Q: The target is a bacterial cysteine methyltransferase.

Target sequence: MKTEHHSTLHQRIFDLVEAIPAGKVATYGQIGAIVGGCSGRIVGFALASLRYTEDRQVPWQRVINRQGKISLTGPDAALQRALLEDEGVRFDTEGVIDLAEFGWKT

Starting minibinder sequence: GPSEEAREKLKEAFRTAGEIAAKYPPRIVDIAMKVIVLHAAEAGFTDAEEVIEIHEEVLRGNPYYDYLLELLEKHLKELQ

Backbone model:
Amino acid sequence: MKTEHHSTLHQRIFDLVEAIPAGKVATYGQIGAIVGGCSGRIVGFALASLRYTEDRQVPWQRVINRQGKISLTGPDAALQRALLEDEGVRFDTEGVIDLAEFGWKT
Amino acid sequence: GPSEEAREKLKEAFRTAGEIAAKYPPRIVDIAMKVIVLHAAEAGFTDAEEVIEIHEEVLRGNPYYDYLLELLEKHLKELQ
Repeated sequence: MKTEHHSTLHQRIFDLVEAIPAGKVATYGQIGAIVGGCSGRIVGFALASLRYTEDRQVPWQRVINRQGKISLTGPDAALQRALLEDEGVRFDTEGVIDLAEFGWKT
Repeated sequence: GPSEEAREKLKEAFRTAGEIAAKYPPRIVDIAMKVIVLHAAEAGFTDAEEVIEIHEEVLRGNPYYDYLLELLEKHLKELQ
């Protein structure tokens, strides 16, 4: 039965996030809409579940909120910003990423 | 030499590295240290011993000190 192979919702989210190029970003809602059957909130929970592990190198840093901002706080936010800056993403003085320039065009 | 503002930013970056070392996997911590070293070079820190001294000033007593120092020294050497 070849039809038994399937990806979980989380695996589909991870597969899509892995496709975001370095130097580009996507919003939680954008990912949820493309995956289908999940909200941006579900995407956020999925990415949080792997953020601290070595199991899979999903570029969770490339997913931000709909305002073009990092939704994490404290050292976690500083880390995400550093990872994105290393990829060439820029933030304005209010911590906003220009989605017209850096947004992933699927 | 580097400005006082640049020195304070480097200290803040090392504090962040110390906090993320407890939470994030080694690959991520390694990238964070690489970024810190590149930003330090851009800010005018050309003396590796000075950067290491600032790292010690901030992270002395941190449980991950030896690990973070190893990463720091690796990236300082690779910059050359």

A: All structures and binding outcomes here are computational estimates, and none has been measured.

Q: What does Glu19→Asp/Ile28→Val/Ala32→Arg do to the binder?

A: In the parent, Glu19 rests against target Pro75, Ile28 meets target Leu79 and Leu83, and Ala32 grazes Leu79. The variant ranks far lower, and the parent stays. No reliable binding pose emerges, so new contacts cannot be read. Trimming Ile28 while placing a large, charged arginine beside the target's leucines may spoil a hydrophobic fit.

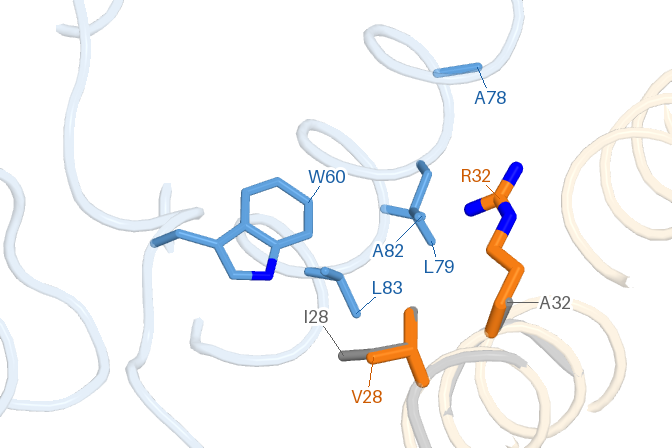
Ile28→Val/Ala32→Arg laid onto the parent's pose, with old side chains gray, new ones orange, and target residues including Leu79 and Leu83 blue. Each close-up shows one of several predicted models, with close polar atoms joined by dashes; the text counts only contacts that most of the models share.

Q: How does Lys23→Leu/Lys34→Thr fare?

A: Binder Lys23 lies against target Tyr52 and forms a salt bridge with target Asp76, while Lys34 pairs with target Asp86. Predicted binding is greatly reduced. The binder cannot be placed with confidence, plausibly because neither neutral replacement can balance an aspartate's charge.

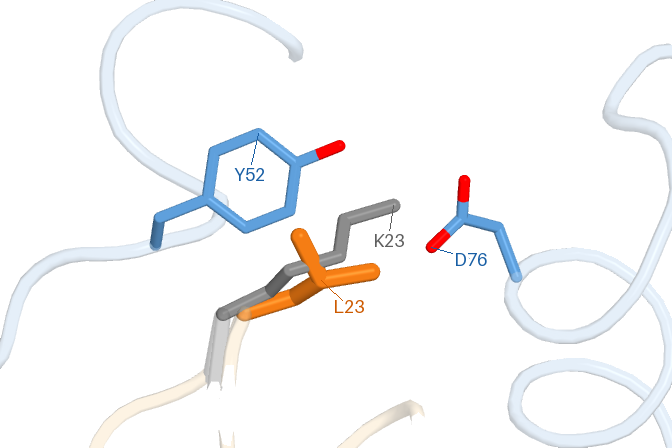
Lys23→Leu laid onto the parent's pose, beside target Tyr52 and Asp76.

Q: What about Lys23→Arg/Ala32→Ser/Val35→Leu?

A: Along with Lys23 at target Tyr52 and Asp76 and Ala32 near Leu79, this changes Val35, which contacts target Ala82 and Asp86. The variant ranks lower. The new residues keep the same partners, but binder Lys34 loses its salt bridge to Asp86. The bulkier leucine next door might disturb it, though that substitution is not isolated.

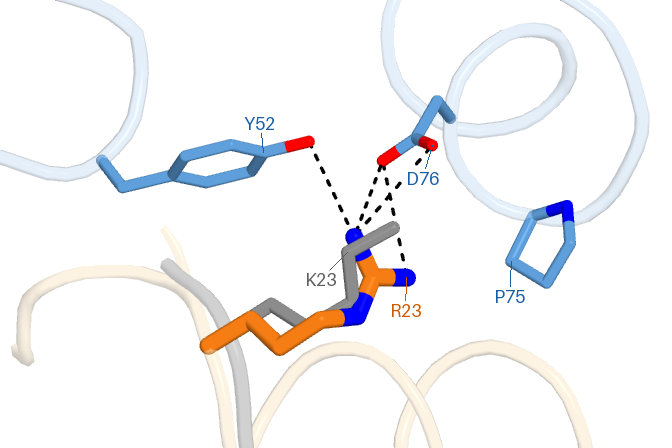
Lys23→Arg with target Tyr52, Pro75 and Asp76.

Q: And Leu38→Arg/Phe45→Gln/Tyr67→Lys?

A: None of the old residues contacts the target consistently. Predicted binding is improved, and this becomes the parent. Arg38, on the binder's second helix, forms a salt bridge with target Asp86, and neighboring His39 gains a hydrogen bond to target Glu85. Gln45 and Lys67 make no lasting contact, so extra positive charge at this acidic patch is the likeliest explanation, although they could contribute indirectly.

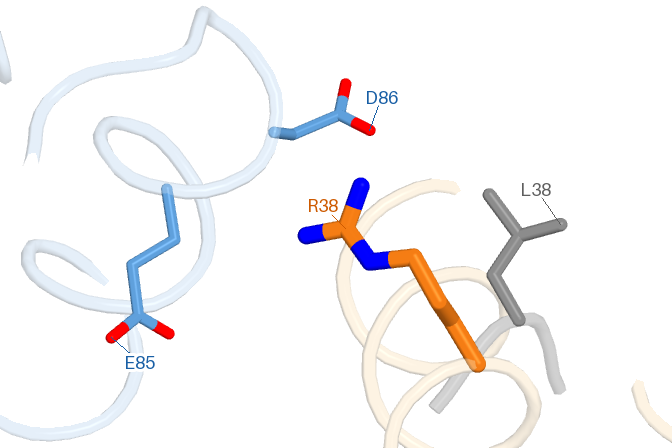
Leu38→Arg with target Glu85 and Asp86.

Q: What happens with Glu19→Met/Tyr24→Gln/Val35→Leu?

A: Glu19 touches target Pro75, and Val35 sits by target Ala82. Tyr24, in a binder loop, nestles among target Arg51, Tyr52, Trp60, Asp76 and Leu79 and hydrogen-bonds to Asp76. The variant ranks far lower and has no dependable pose. Glutamine can form hydrogen bonds but lacks the broad aromatic face, making the lost ring a leading suspect.

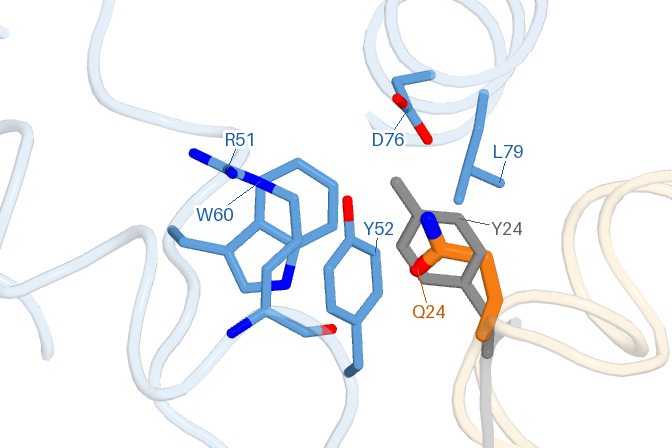
Tyr24→Gln laid onto the parent's pose, among target Arg51, Tyr52, Trp60, Asp76 and Leu79.

Q: Where does Pro2→Met/His75→Phe land?

A: Binder Pro2 and His75, in the first and fourth helices, have no regular partner on the target. Predicted binding is reduced. Their replacements have none either, and binder Tyr24 loses its packing against target Asp76. The contacts do not explain how these substitutions would cause that.

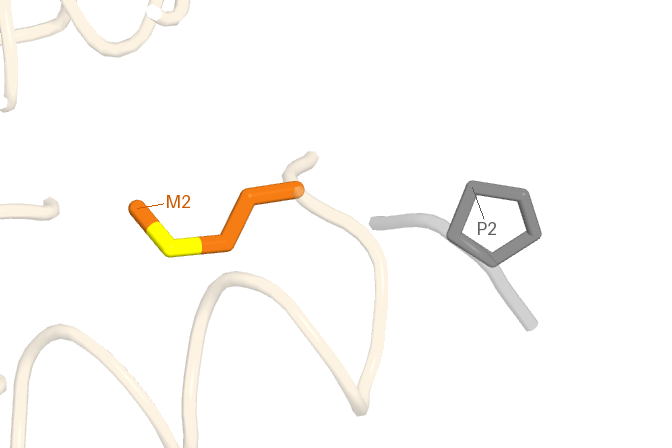
Pro2→Met, with the old binder laid onto the new pose and no target residue near enough to draw.

Q: How about Arg27→Phe/Ile31→Phe/Arg38→Pro?

A: Arg27 has a salt bridge and a backbone hydrogen bond with target Glu54 and touches target Gln57. Ile31 meets target Leu83 and Asp86, and Arg38 pairs with Asp86. This ranks far below the parent, with no trustworthy pose. Removing both arginines forfeits their charge pairing, proline probably distorts the helix, and phenylalanine may crowd position 31.

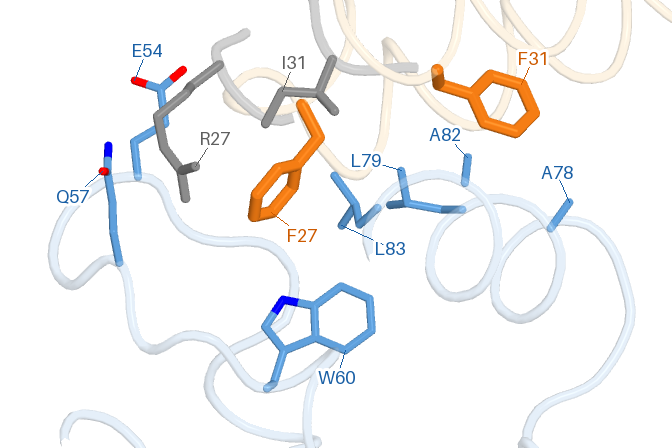
Arg27→Phe/Ile31→Phe with target residues including Glu54, Gln57 and Leu83.

Q: What comes of Glu19→Leu/Lys34→Tyr?

A: Glu19 leans on target Pro75, and Lys34 bridges to target Asp86. The variant ranks lower. Leu19 still reaches Pro75, but Tyr34 only brushes Asp86, and binder His39 loses its hydrogen bond to target Glu85. A looser hold on that acidic patch seems the likely cost.

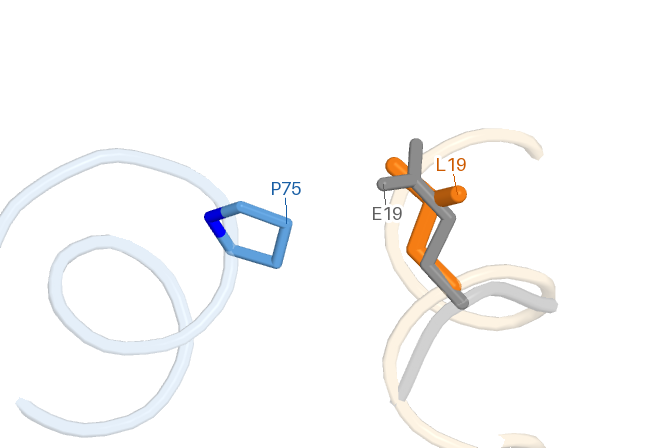
Glu19→Leu beside target Pro75.

Q: And Ile20→Ala/Tyr24→Thr?

A: Ile20 covers target Pro75 and Leu79, while Tyr24 fills the site around target Tyr52, Trp60 and Asp76. Predicted binding is sharply reduced. The binder's placement becomes uncertain, probably because the smaller side chains leave adjoining parts of the target surface uncovered.

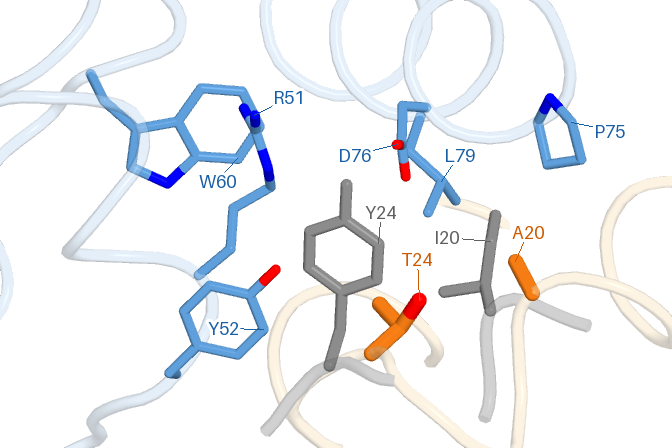
Ile20→Ala/Tyr24→Thr with target residues including Tyr52, Trp60, Pro75 and Leu79.

Q: How does Thr16→Ile/Ile31→Val compare?

A: Thr16, in the first helix, touches target Pro75, and Ile31 contacts target Leu83 and Asp86. The variant ranks higher and is carried forward as the parent. Ile16 now reaches target Ala78 as well as Pro75, while Val31 keeps the same partners. A hydrophobic side chain plausibly suits that nonpolar spot better than threonine, though this pair alone cannot assign the credit.

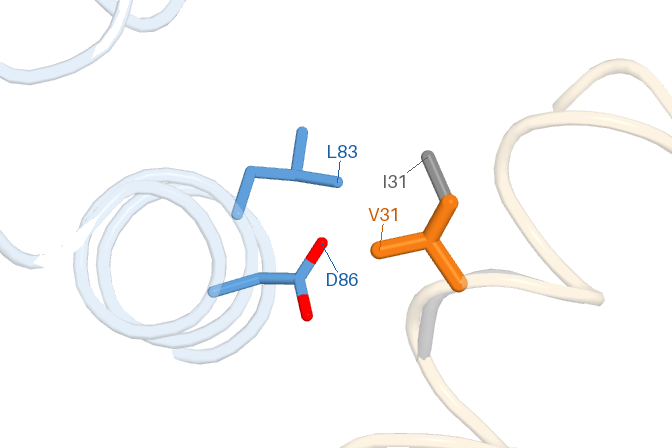
Ile31→Val with target Leu83 and Asp86.

Q: What does Lys9→Glu/Ile16→Thr/Val31→Ile give?

A: Lys9 has no persistent target contact, Ile16 meets target Pro75 and Ala78, and Val31 meets target Leu83 and Asp86. Predicted binding is reduced. Glu9 stays off the interface, Ile31 keeps its neighbors, and Thr16 loses Ala78. That fits a benefit from Ile16, although the charge reversal at position 9 could also matter.

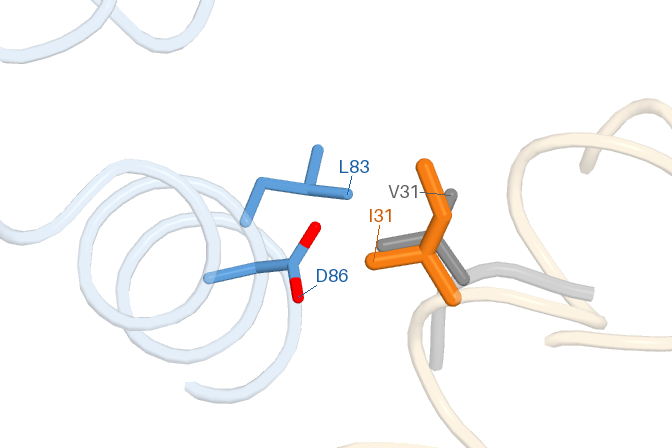
Val31→Ile beside target Leu83 and Asp86.

Q: What about His39→Asp/Glu70→Lys?

A: His39 hydrogen-bonds to target Glu85, whereas Glu70 has no steady partner on the target. The variant ranks lower. Asp39 puts a negative charge near Glu85, so repulsion probably replaces a favorable bond. Lys70 picks up no lasting contact.

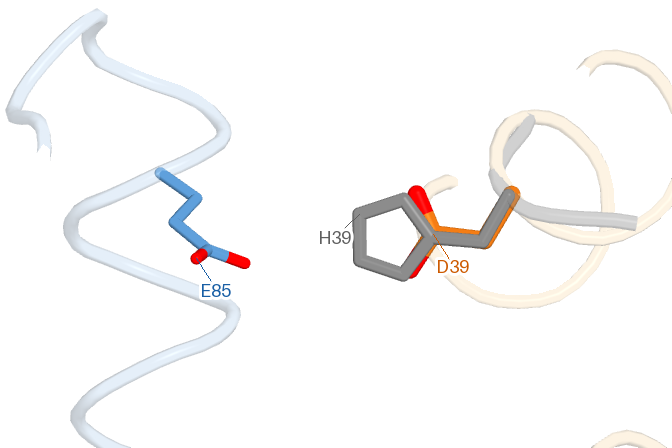
His39→Asp beside target Glu85.

Q: And Val31→Ile/Ile36→Leu?

A: Val31 sits against target Leu83 and Asp86, and Ile36 does not regularly engage the target. Predicted binding is essentially unchanged, so the parent stays. Ile31 keeps those contacts and Leu36 adds none, though binder Tyr24 loses its packing against target Asp76. Position 31 seems to accept either branched residue, which points toward Ile16 as the source of the earlier gain.

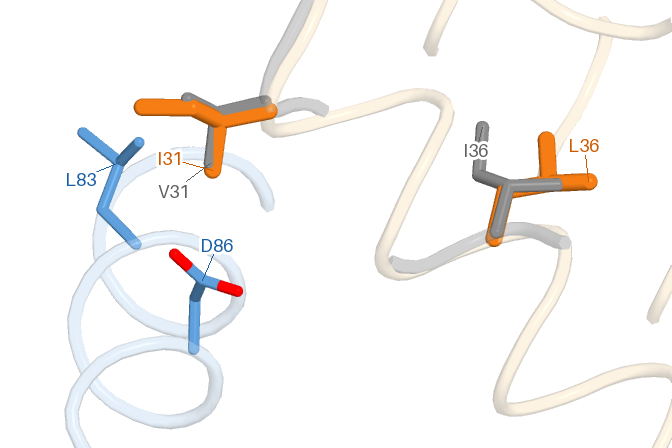
Val31→Ile/Ile36→Leu with target Leu83 and Asp86.

Q: How does Tyr24→Met/Pro25→Arg/Arg27→Trp turn out?

A: Tyr24 sits by target Trp60 and bonds to Asp76, Pro25 lies along the target loop around Tyr52, and Arg27 hydrogen-bonds to target Gln57 in this parent. The variant ranks lower.

Arg25 gains a backbone hydrogen bond with target Arg51 and a salt bridge with Asp55, while Trp27 bonds to the backbone of target Glu54 and contacts Asp55, Arg56, Gln57 and Trp60. However, Met24 lacks the Trp60 contact and Asp76 hydrogen bond, binder Ile28 leaves target Leu79 and Leu83, and binder Val31 leaves Leu83. The added loop contacts apparently cannot repay those losses.

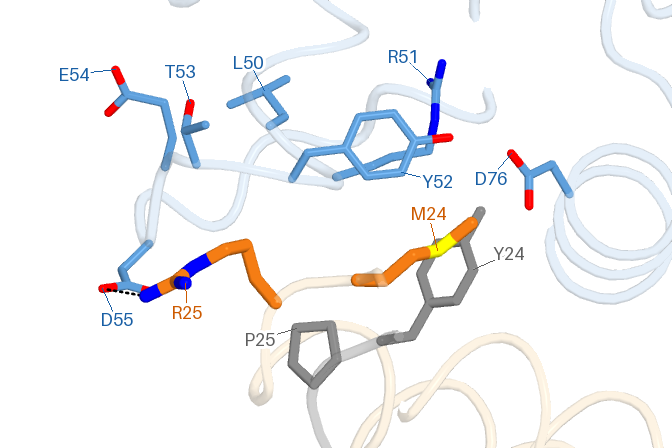
Tyr24→Met/Pro25→Arg with target residues including Arg51, Tyr52, Asp55 and Asp76.

Q: What happens with Tyr24→Gln/Val31→Tyr/His39→Asn?

A: Tyr24 occupies its site between target Tyr52, Trp60 and Asp76, Val31 contacts target Leu83 and Asp86, and His39 bonds to target Glu85. Predicted binding is greatly reduced, and no convincing pose appears. Every variant lacking Tyr24 so far ranks lower, suggesting that the ring matters, although other substitutions always accompany its loss. Tyrosine may also be too large for position 31.

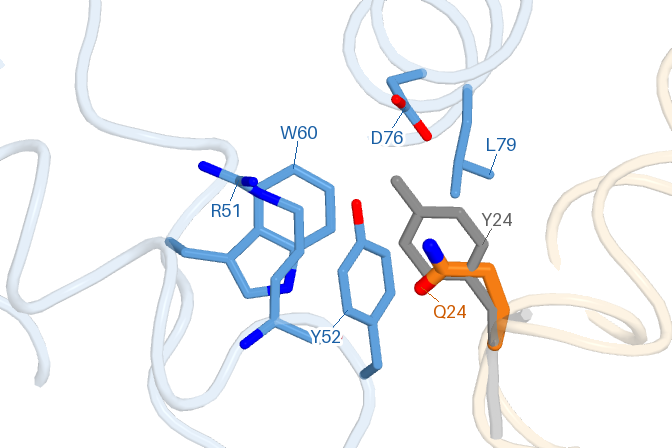
Tyr24→Gln overlaid on the parent's pose, with target Arg51, Tyr52, Trp60, Asp76 and Leu79.

Q: Where does Lys23→Phe/Lys34→His land?

A: These lysines pair with target Asp76 and Asp86 respectively, and Lys23 also touches target Tyr52. The variant ranks far lower. Phe23 retains only Tyr52, His34 offers Asp86 a hydrogen bond instead of a salt bridge, and binder Tyr24 loses its packing against Asp76. As with the earlier replacement of both lysines, the missing positive charges are the probable cause.

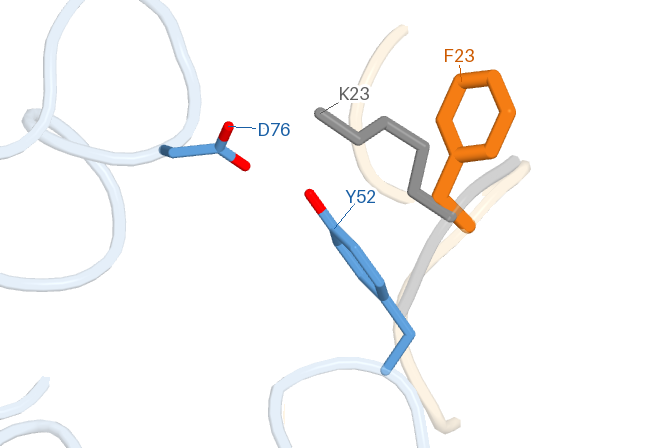
Lys23→Phe with target Tyr52 and Asp76.

Q: How about Arg27→His/Ile28→His?

A: Arg27 touches and hydrogen-bonds to target Gln57, and Ile28 lies against target Leu79 and Leu83. Predicted binding is greatly improved, making this the parent. His27 only skims Gln57, while His28 keeps both leucines. Binder Lys34 gains packing against target Asp86, but Ile16 loses target Ala78 and Val35 loses Asp86. These contacts do not explain so large a gain; a flat ring may simply fit position 28 better.

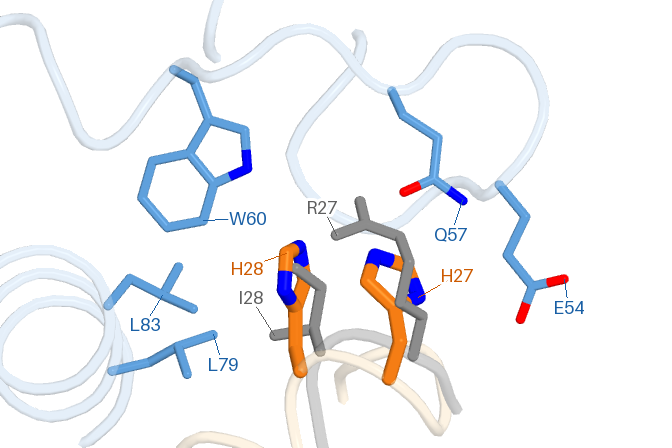
Arg27→His/Ile28→His with target Glu54, Gln57, Trp60, Leu79 and Leu83.

Q: And His27→Arg/His28→Tyr?

A: His27 has slight contact with target Gln57, and His28 rests on target Leu79 and Leu83. The variant ranks about level with the parent, which is retained. Arg27 bonds to the backbone of target Thr53, pairs with Glu54 and touches Gln57. Tyr28 keeps the leucines and both contacts and hydrogen-bonds to target Trp60, which binder Tyr24 no longer touches. Since the earlier gain survives the return of Arg27, an aromatic ring at position 28 is its likelier source.

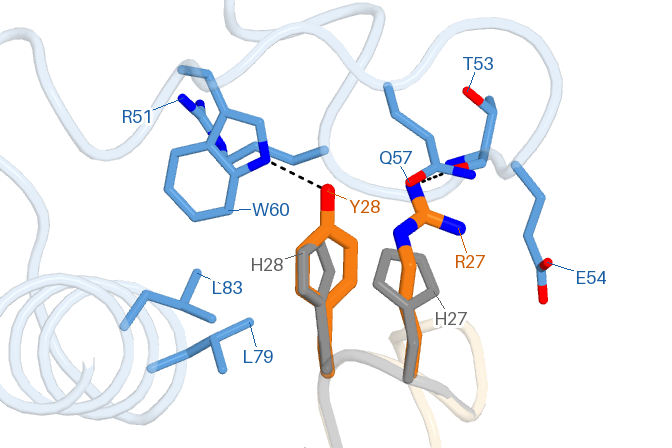
His27→Arg/His28→Tyr with target residues including Thr53, Glu54, Trp60, Leu79 and Leu83.

Q: Which design ranks highest overall?

A: The one carrying Thr16→Ile/Arg27→His/Ile28→His/Ile31→Val/Leu38→Arg/Phe45→Gln/Tyr67→Lys. It ranks far higher than the start, and its interface is predicted with confidence.

Final sequence: GPSEEAREKLKEAFRIAGEIAAKYPPHHVDVAMKVIVRHAAEAGQTDAEEVIEIHEEVLRGNPYYDKLLELLEKHLKELQ

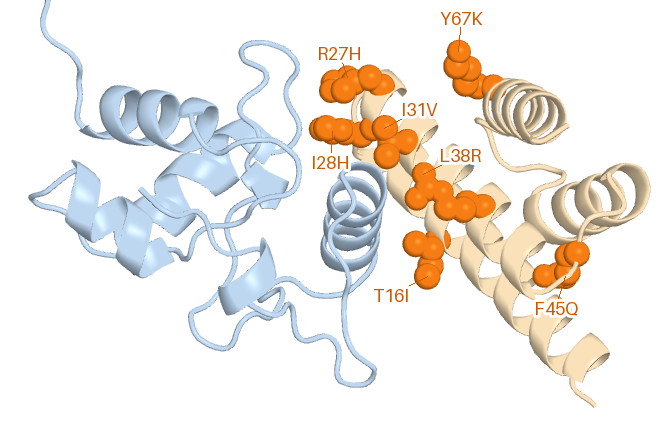
The whole final complex, with the target pale blue, the binder pale orange, and side chains that differ from the start as orange spheres.

Q: What does this target want from a binder?

A: The predictions favor a packed center flanked by positive charges. Binder Tyr24 supplies a ring among target Arg51, Tyr52, Trp60 and Leu79, plus a hydrogen bond to Asp76. Histidine or tyrosine at binder position 28 covers target Leu79 and Leu83, with valine or isoleucine alongside at 31. Hydrophobic Ile16 and Ile20 cover target Pro75, and Val35 meets target Ala82.

At the edges, the predictions favor binder Lys23 opposite target Asp76, Lys34 and Arg38 opposite target Asp86, and a hydrogen-bond donor such as His39 opposite target Glu85. Position 27 appears to accept histidine or arginine.

They disfavor replacing Tyr24, removing the salt-bridging lysines, or facing Glu85 with an acid. Large rings at binder position 31, arginine at 32 and proline at 38 also look risky, though each appears only alongside other substitutions. Extra contacts with the target's loop seem a poor trade for losing the packing on its helix.